Target sequence: MLSVSLLVCALLALSNAQSDDNISANETIIAPIGVEPIVKLAGTNCPLNWVLYQGRCFLFVPTQMHWAKAQENCLKQKGTLASIHNLDEYQFIQQLTTAEHLQTWVGGSDCQEEGLWFWIDSTHYDYNLWCPGQPDNSLDQCCLQINTGGGKCWDDVPCKSLNPSICVMPAN

Starting binder sequence: NKMTEEEKKEELEILRLALHMNQVALKMTNKSLAEALKNGSSKEKIKTIRTDIITIFEAIIEIKILIKELQ

The predicted pose of the binder on its target:
Amino acid sequence: MLSVSLLVCALLALSNAQSDDNISANETIIAPIGVEPIVKLAGTNCPLNWVLYQGRCFLFVPTQMHWAKAQENCLKQKGTLASIHNLDEYQFIQQLTTAEHLQTWVGGSDCQEEGLWFWIDSTHYDYNLWCPGQPDNSLDQCCLQINTGGGKCWDDVPCKSLNPSICVMPAN
Amino acid sequence: NKMTEEEKKEELEILRLALHMNQVALKMTNKSLAEALKNGSSKEKIKTIRTDIITIFEAIIEIKILIKELQ
Repeated sequence: MLSVSLLVCALLALSNAQSDDNISANETIIAPIGVEPIVKLAGTNCPLNWVLYQGRCFLFVPTQMHWAKAQENCLKQKGTLASIHNLDEYQFIQQLTTAEHLQTWVGGSDCQEEGLWFWIDSTHYDYNLWCPGQPDNSLDQCCLQINTGGGKCWDDVPCKSLNPSICVMPAN
Repeated sequence: NKMTEEEKKEELEILRLALHMNQVALKMTNKSLAEALKNGSSKEKIKTIRTDIITIFEAIIEIKILIKELQ
């Protein structure tokens, strides 16, 4: 209630004070369409602490966990460990993992059958950025870690390793 | 009732992380807009990107307000 009122005031003040390249669109949108207020509850499209990017909501979880616990944590928040489908998306996700690009869990695994990779969110496994020589045939290394080494590439690592994680959910 | 100092500290950490993530998204979505305009993308695609920019900007403003309220 109070935070909604503050958001409305901040948006109106910014619209009036902002002298940007879209000033005519801003004035037109606000003036003629007063039918629906621009005030929405926090987390429009995404929950408040999640961030919208290209139709999906993302969350960086800095707490270090095993892969399965990271997935359980994402599920409790109505998401899954993230899938990655192109370079632009990977670069965005890397930026979420702090300025240091911390080694981080995402939702890929080949634990069911070596060499056959799946995203836990059931999207098509259609992109990768494996480190040179990866993935290898090491036992117990079937969980996907991003930001490995100097190349900040992908590695299959033991699922019991402790890493922060990226969660994803569809945007509204 | 009033939050403890430890609860405030934890909430500020969450909000600062959310602020960082939205600032990254804003930067990269602005880059997507510039590329779409340069490439002559459809009006529908450009409108979607502009709407996303507004949504992310609104989230940034709300988060900044919440951070100020807790400090």

The target was a type-2 ice-structuring protein-like sequence from Percomorphaceae, possibly a single domain, and the binder a 71-residue minibinder. Binder helix 1 lay across a largely hydrophobic site that included target Val51, Tyr53, Leu59, Phe60, Phe92 and Leu96, while helix 2 reached target Asn45 and Leu52.

All structures and binding outcomes here were computed, not measured. Each variant carried mutations in the binder and was compared with the incumbent, the best design up to that point.

## Variant 1: E58A

Grafting E58A onto the starting design improved its predicted grip on the target. In helix 2, Glu58 had made no lasting contact, whereas alanine packed against target Ala42. The pose shifted, and binder Glu62 met target Val39. A small, uncharged side chain probably let the helix settle closer to this nonpolar surface. The variant became the incumbent.

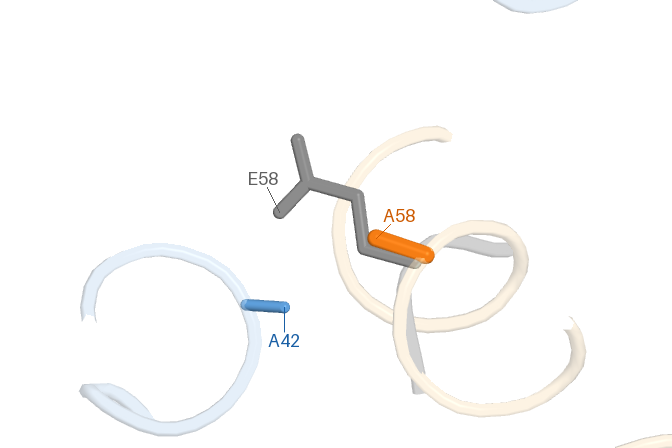
E58A beside target Ala42, old binder overlaid on the new pose, with the old side chain gray, the new one orange and target residues blue. The close-ups each come from a single predicted structure, whose polar contacts are dashed; the text follows the consensus of the predictions, so the two can differ.

## Variant 2: A18K

A18K was predicted to be highly detrimental to binding. Ala18, in helix 1, had rested against target Asn49, and with lysine no reliable pose emerged. The long, charged side chain may have had too little room.

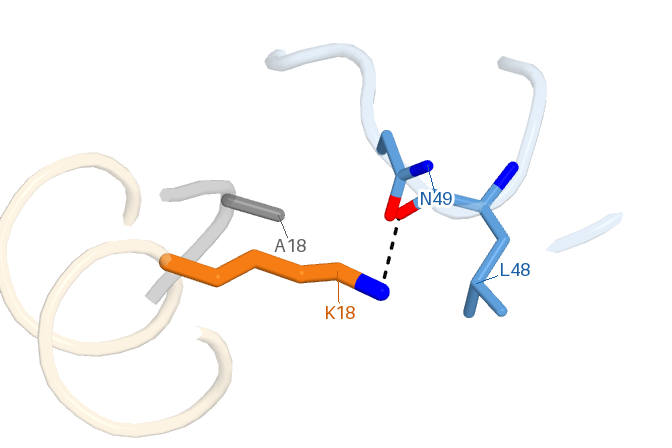
A18K with target Leu48 and Asn49.

## Variant 3: E13K

With E13K, predicted binding was on par with the incumbent's. Neither side chain held a steady target contact from this helix 1 position, which may be why reversing the charge mattered little. The pose moved and binder Glu62 lost target Val39. The mutation was not kept.

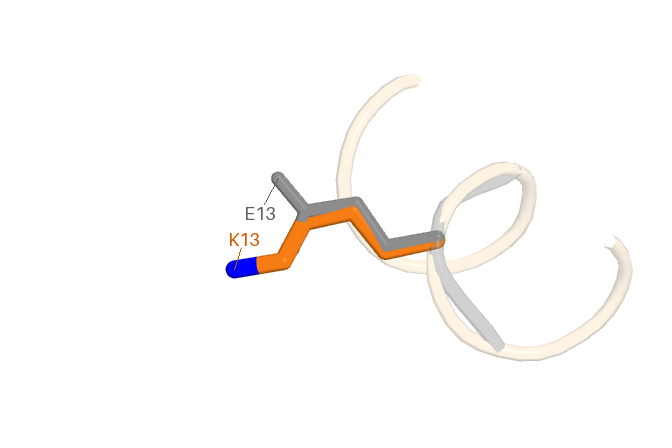
E13K, old binder overlaid on the new pose, with no target residue near enough to draw.

## Variant 4: N22L, K38E and I54K

With N22L, K38E and I54K in place, the binder was expected to bind far worse. In helix 1, Asn22 had touched target Val51 and Lys38 had no steady partner; in helix 2, Ile54 had packed against target Ala10. The variant had no dependable pose. A charge at a nonpolar contact could be costly, but this combination could not single out a cause.

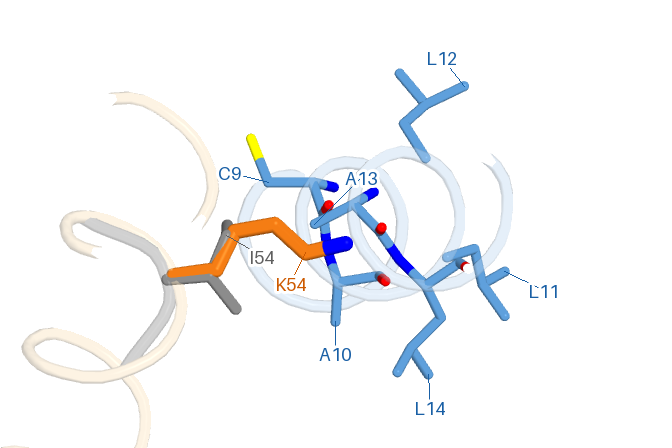
I54K overlaid on the earlier pose, with target Cys9 through Leu14.

## Variant 5: V24A

V24A appeared to hurt predicted binding badly. Val24, in helix 1, had packed against target Phe92 and Gln95, and alanine reached only Gln95. Binder Glu35 also came near the like-charged target Asp88. Valine's branched side chain probably supplied useful hydrophobic cover for the aromatic ring.

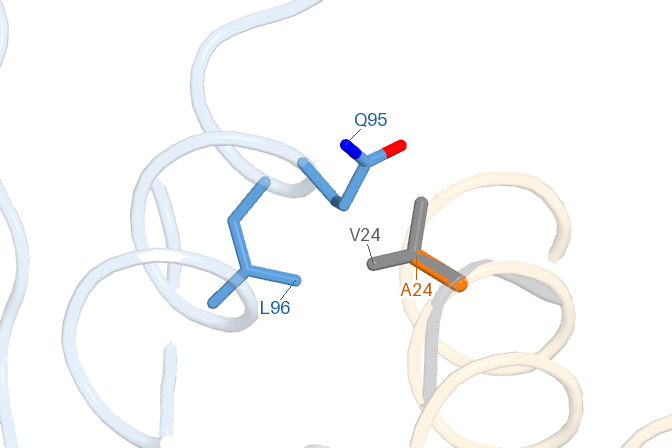
V24A with target Gln95 and Leu96, old binder overlaid on the new pose.

## Variant 6: L15A

Introducing L15A loosened the predicted grip. Leu15, in helix 1, had only grazed target Asn49; alanine made no steady contact, and the pose shifted. So marginal a contact did not readily explain the loss.

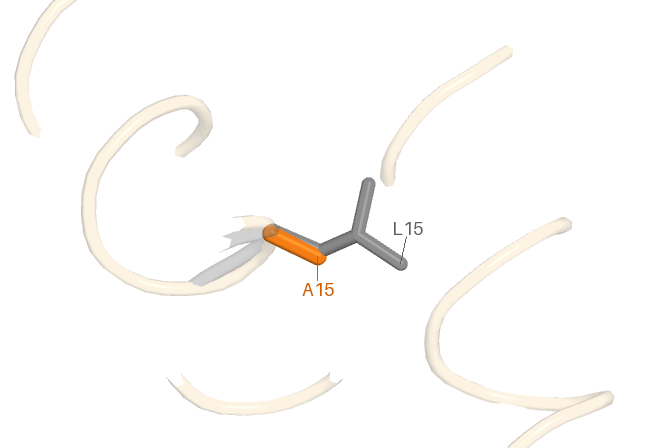
L15A, old binder overlaid on the new pose, with no target residue within drawing range.

## Variant 7: M21V

M21V was predicted to be very damaging to binding. Met21 had extended from helix 1 into a cluster of target Val51, Leu59, Phe60 and Leu96. Valine yielded no trustworthy pose. Although hydrophobic, it is short and branched, and presumably could not match methionine's shape.

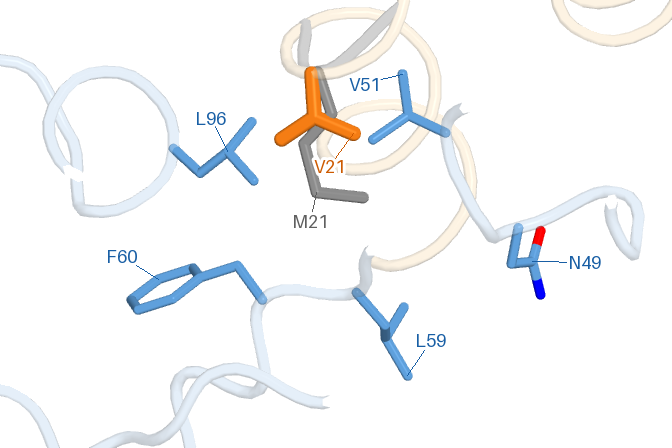
M21V overlaid on the earlier pose, with target Asn49, Val51, Leu59, Phe60 and Leu96.

## Variant 8: N22L, S32M and F57K

For N22L, S32M and F57K together, computed binding was far weaker than the incumbent's. Binder Asn22 had met target Val51, Ser32 in helix 1 had brushed target Tyr53 and Gln54, and Phe57 in helix 2 had no stable contact. No reliable pose remained. Sharing N22L with variant 4 made that mutation a suspect, without isolating it.

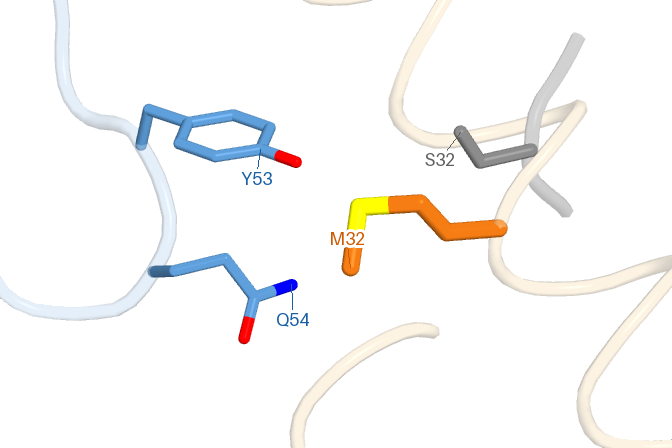
S32M with target Tyr53 and Gln54.

## Variant 9: M21Y

Carrying M21Y, the binder was expected to bind much less well. Tyrosine packed against target Leu96 and hydrogen-bonded to its backbone, but gave up methionine's contacts with Val51, Leu59 and Phe60. As the pose shifted, binder Ile56 gained target Leu52, while binder Leu17 and Val24 lost target Phe60 and Phe92, respectively. The hydrogen bond apparently could not repay the lost packing.

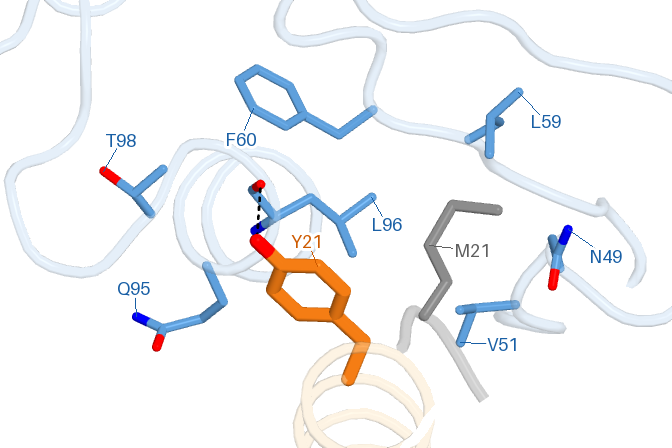
M21Y with target Asn49, Val51, Leu59, Phe60, Gln95, Leu96 and Thr98.

## Variant 10: N22L

N22L alone sharply reduced predicted binding. Asparagine had packed against target Val51, and leucine left no credible pose. This mutation could therefore have accounted for variants 4 and 8, leaving their other mutations unjudged. A hydrophobic neighbor did not guarantee that leucine would suit; asparagine's smaller size or polarity may have mattered.

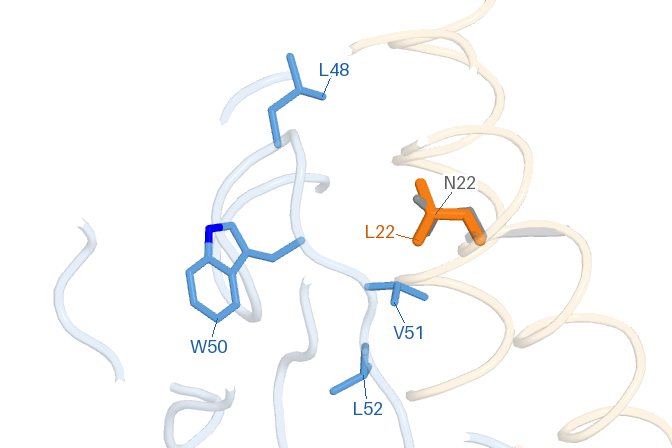
N22L overlaid on the earlier pose, with target Leu48, Trp50, Val51 and Leu52.

## Variant 11: M21F

Placing M21F in the incumbent greatly weakened its modelled grip. Of methionine's partners, phenylalanine kept only target Leu96. The pose shifted as with tyrosine: binder Ile56 gained target Leu52, and binder Leu17 and Val24 lost their aromatic partners. Tyrosine's hydroxyl was thus unlikely to have been the problem. The substitutions at position 21 together suggested a need for a long, flexible side chain.

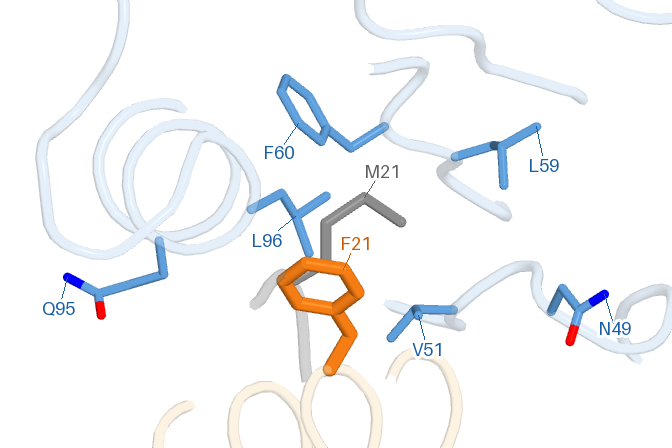
M21F with target Asn49, Val51, Leu59, Phe60, Gln95 and Leu96.

## Variant 12: H20S, N22V and A25V

H20S, N22V and A25V were jointly predicted to be highly detrimental. Along helix 1, His20 had lightly touched target Gln95, Asn22 had met Val51, and Ala25 had packed against Phe92. No dependable pose was found. The branched valines may have crowded the interface, though the effects could not be separated.

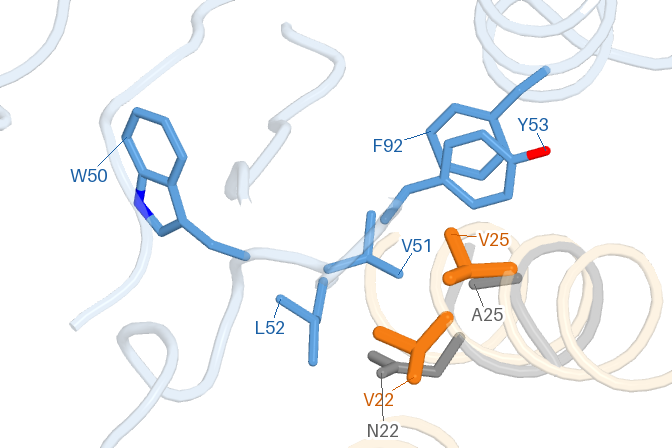
A25V and N22V overlaid on the earlier pose, with target Trp50 through Tyr53 and Phe92.

## Variant 13: A25Q

The predicted binding of A25Q fell far below the incumbent's. Alanine's methyl group had sat against target Phe92, and glutamine gave no reliable pose. A longer, polar side chain probably fitted poorly beside that ring.

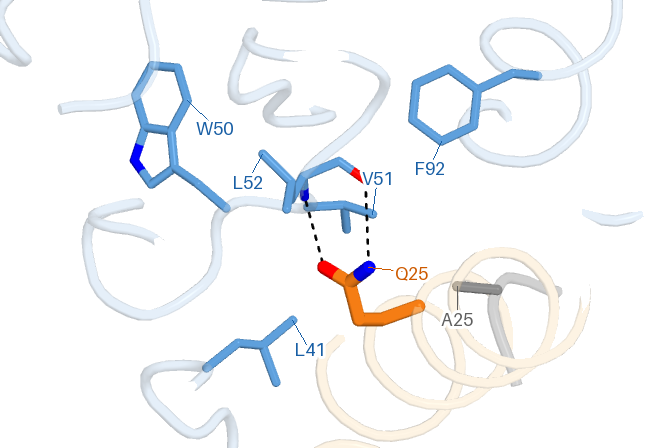
A25Q with target Leu41, Trp50, Val51, Leu52 and Phe92.

## Variant 14: M28D

With M28D, the binder was expected to bind far worse. Met28, in helix 1, had packed against target Tyr53, Gln91 and Phe92, and aspartate left no convincing pose. It likely sacrificed hydrophobic packing while bringing a negative charge toward target Asp88.

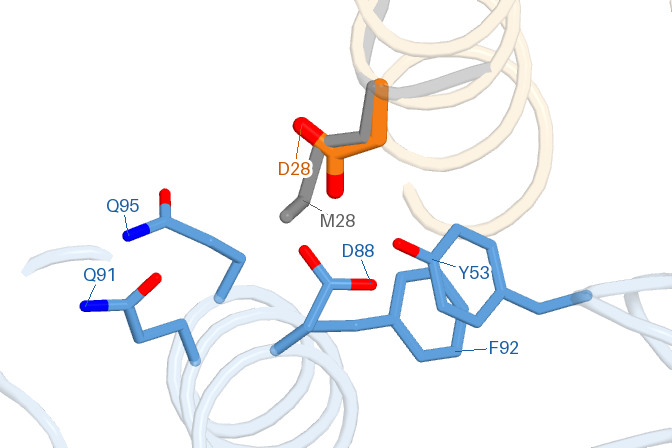
M28D overlaid on the earlier pose, with target Tyr53, Asp88, Gln91, Phe92 and Gln95.

## Variant 15: F57L

F57L appeared to help predicted binding. Phe57 had lacked a steady partner, whereas leucine packed against target Leu11. In the shifted pose, binder Val24 gained target Leu96, binder Ile54 gained target Ile38, and binder Ile61 also reached Leu11. The smaller aliphatic side chain may have nested more easily against the target's helix. This variant, retaining E58A, became the incumbent.

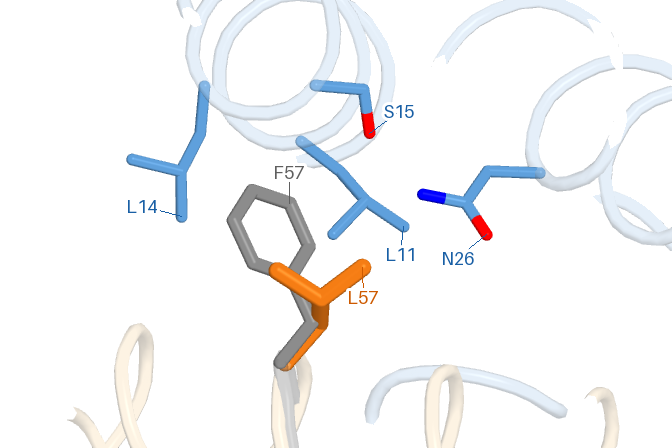
F57L with target Leu11, Leu14, Ser15 and Asn26, old binder overlaid on the new pose.

## Variant 16: Q23R, T55I and E62K

Adding Q23R, T55I and E62K tightened the predicted grip. Position 23, in helix 1, had no steady contact before or after. In helix 2, Ile55 kept threonine's packing against target Leu52 but lost its contact and hydrogen bond with Asn45. Glu62 had touched target Ala42, while Lys62 also reached Val39 and Leu48, plausibly through its long hydrocarbon stem.

The pose shifted: binder Leu26 met target Ile23, and binder Lys64 formed a salt bridge with target Glu27, while binder Ile54 and Ile61 lost target Ile38 and Leu11, respectively. No single mutation could be credited, and all three passed into the new incumbent.

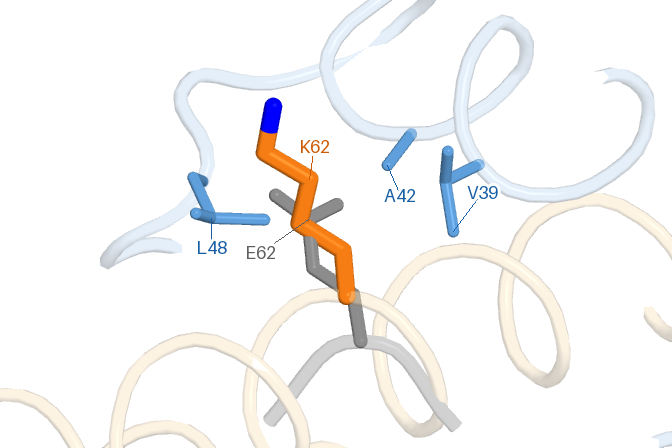
E62K with target Val39, Ala42 and Leu48.

## Variant 17: V24G, A25V and I63L

V24G, A25V and I63L together were predicted to impair binding severely. Glycine lost Val24's contacts with target Phe92, Gln95 and Leu96. Val25 kept target Phe92 and added Val51, and Leu63 in helix 2 touched target Leu48 as isoleucine had. The pose moved, restoring binder Ile55's position against target Asn45 but separating binder Ile14, Leu17 and Met21 from target Asn49, Phe60 and Leu59, respectively. Removing the side chain at 24 was a plausible cause, given V24A, but was not isolated.

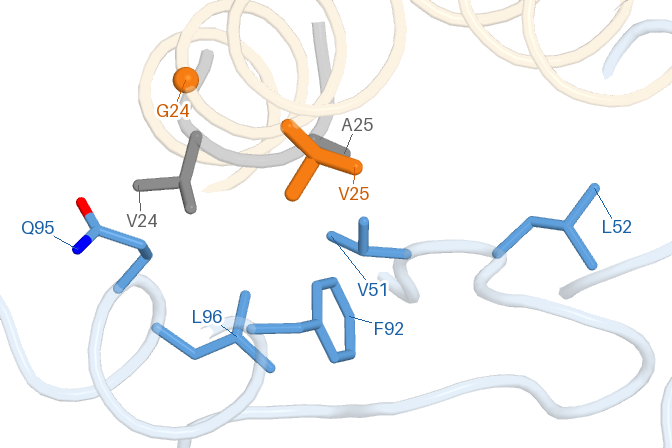
A25V and V24G with target Val51, Leu52, Phe92, Gln95 and Leu96.

## The final design

Variant 16 was the overall best, carrying Q23R, T55I, F57L, E58A and E62K. Its interface was modelled with confidence, and its predicted binding was far better than the starting design's.

Final binder sequence: NKMTEEEKKEELEILRLALHMNRVALKMTNKSLAEALKNGSSKEKIKTIRTDIIIILAAIIKIKILIKELQ

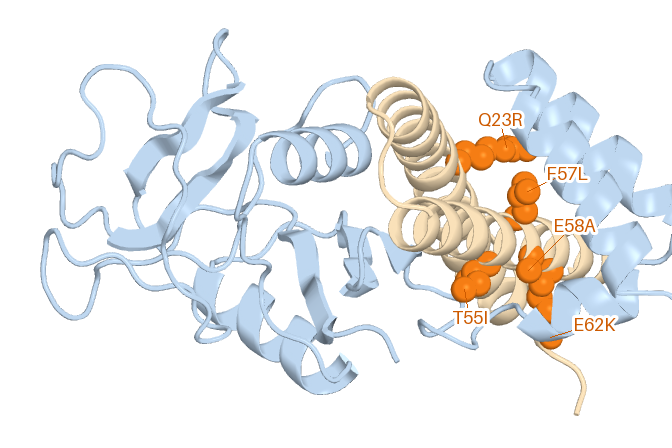
The final complex, target pale blue and binder pale orange, with side chains that differ from the start as orange spheres.

## What the target wanted

The predictions favored preserving the face of binder helix 1: flexible Met21 against target Val51, Leu59, Phe60 and Leu96, hydrophobic Val24 and Met28 around target Phe92, and compact Ala18, Asn22 and Ala25. They disfavored valine or aromatic rings at 21, trimming 15 or 24, leucine at 22, glutamine at 25, lysine at 18 and aspartate at 28.

Helix 2 offered room for improvement. There the predictions favored aliphatic Leu57 near target Leu11 and Leu14, and small Ala58 against target Ile38, Leu41 and Ala42. Ile55 and Lys62 were favored only as a group with Arg23, in a pose that paired binder Lys64 with target Glu27.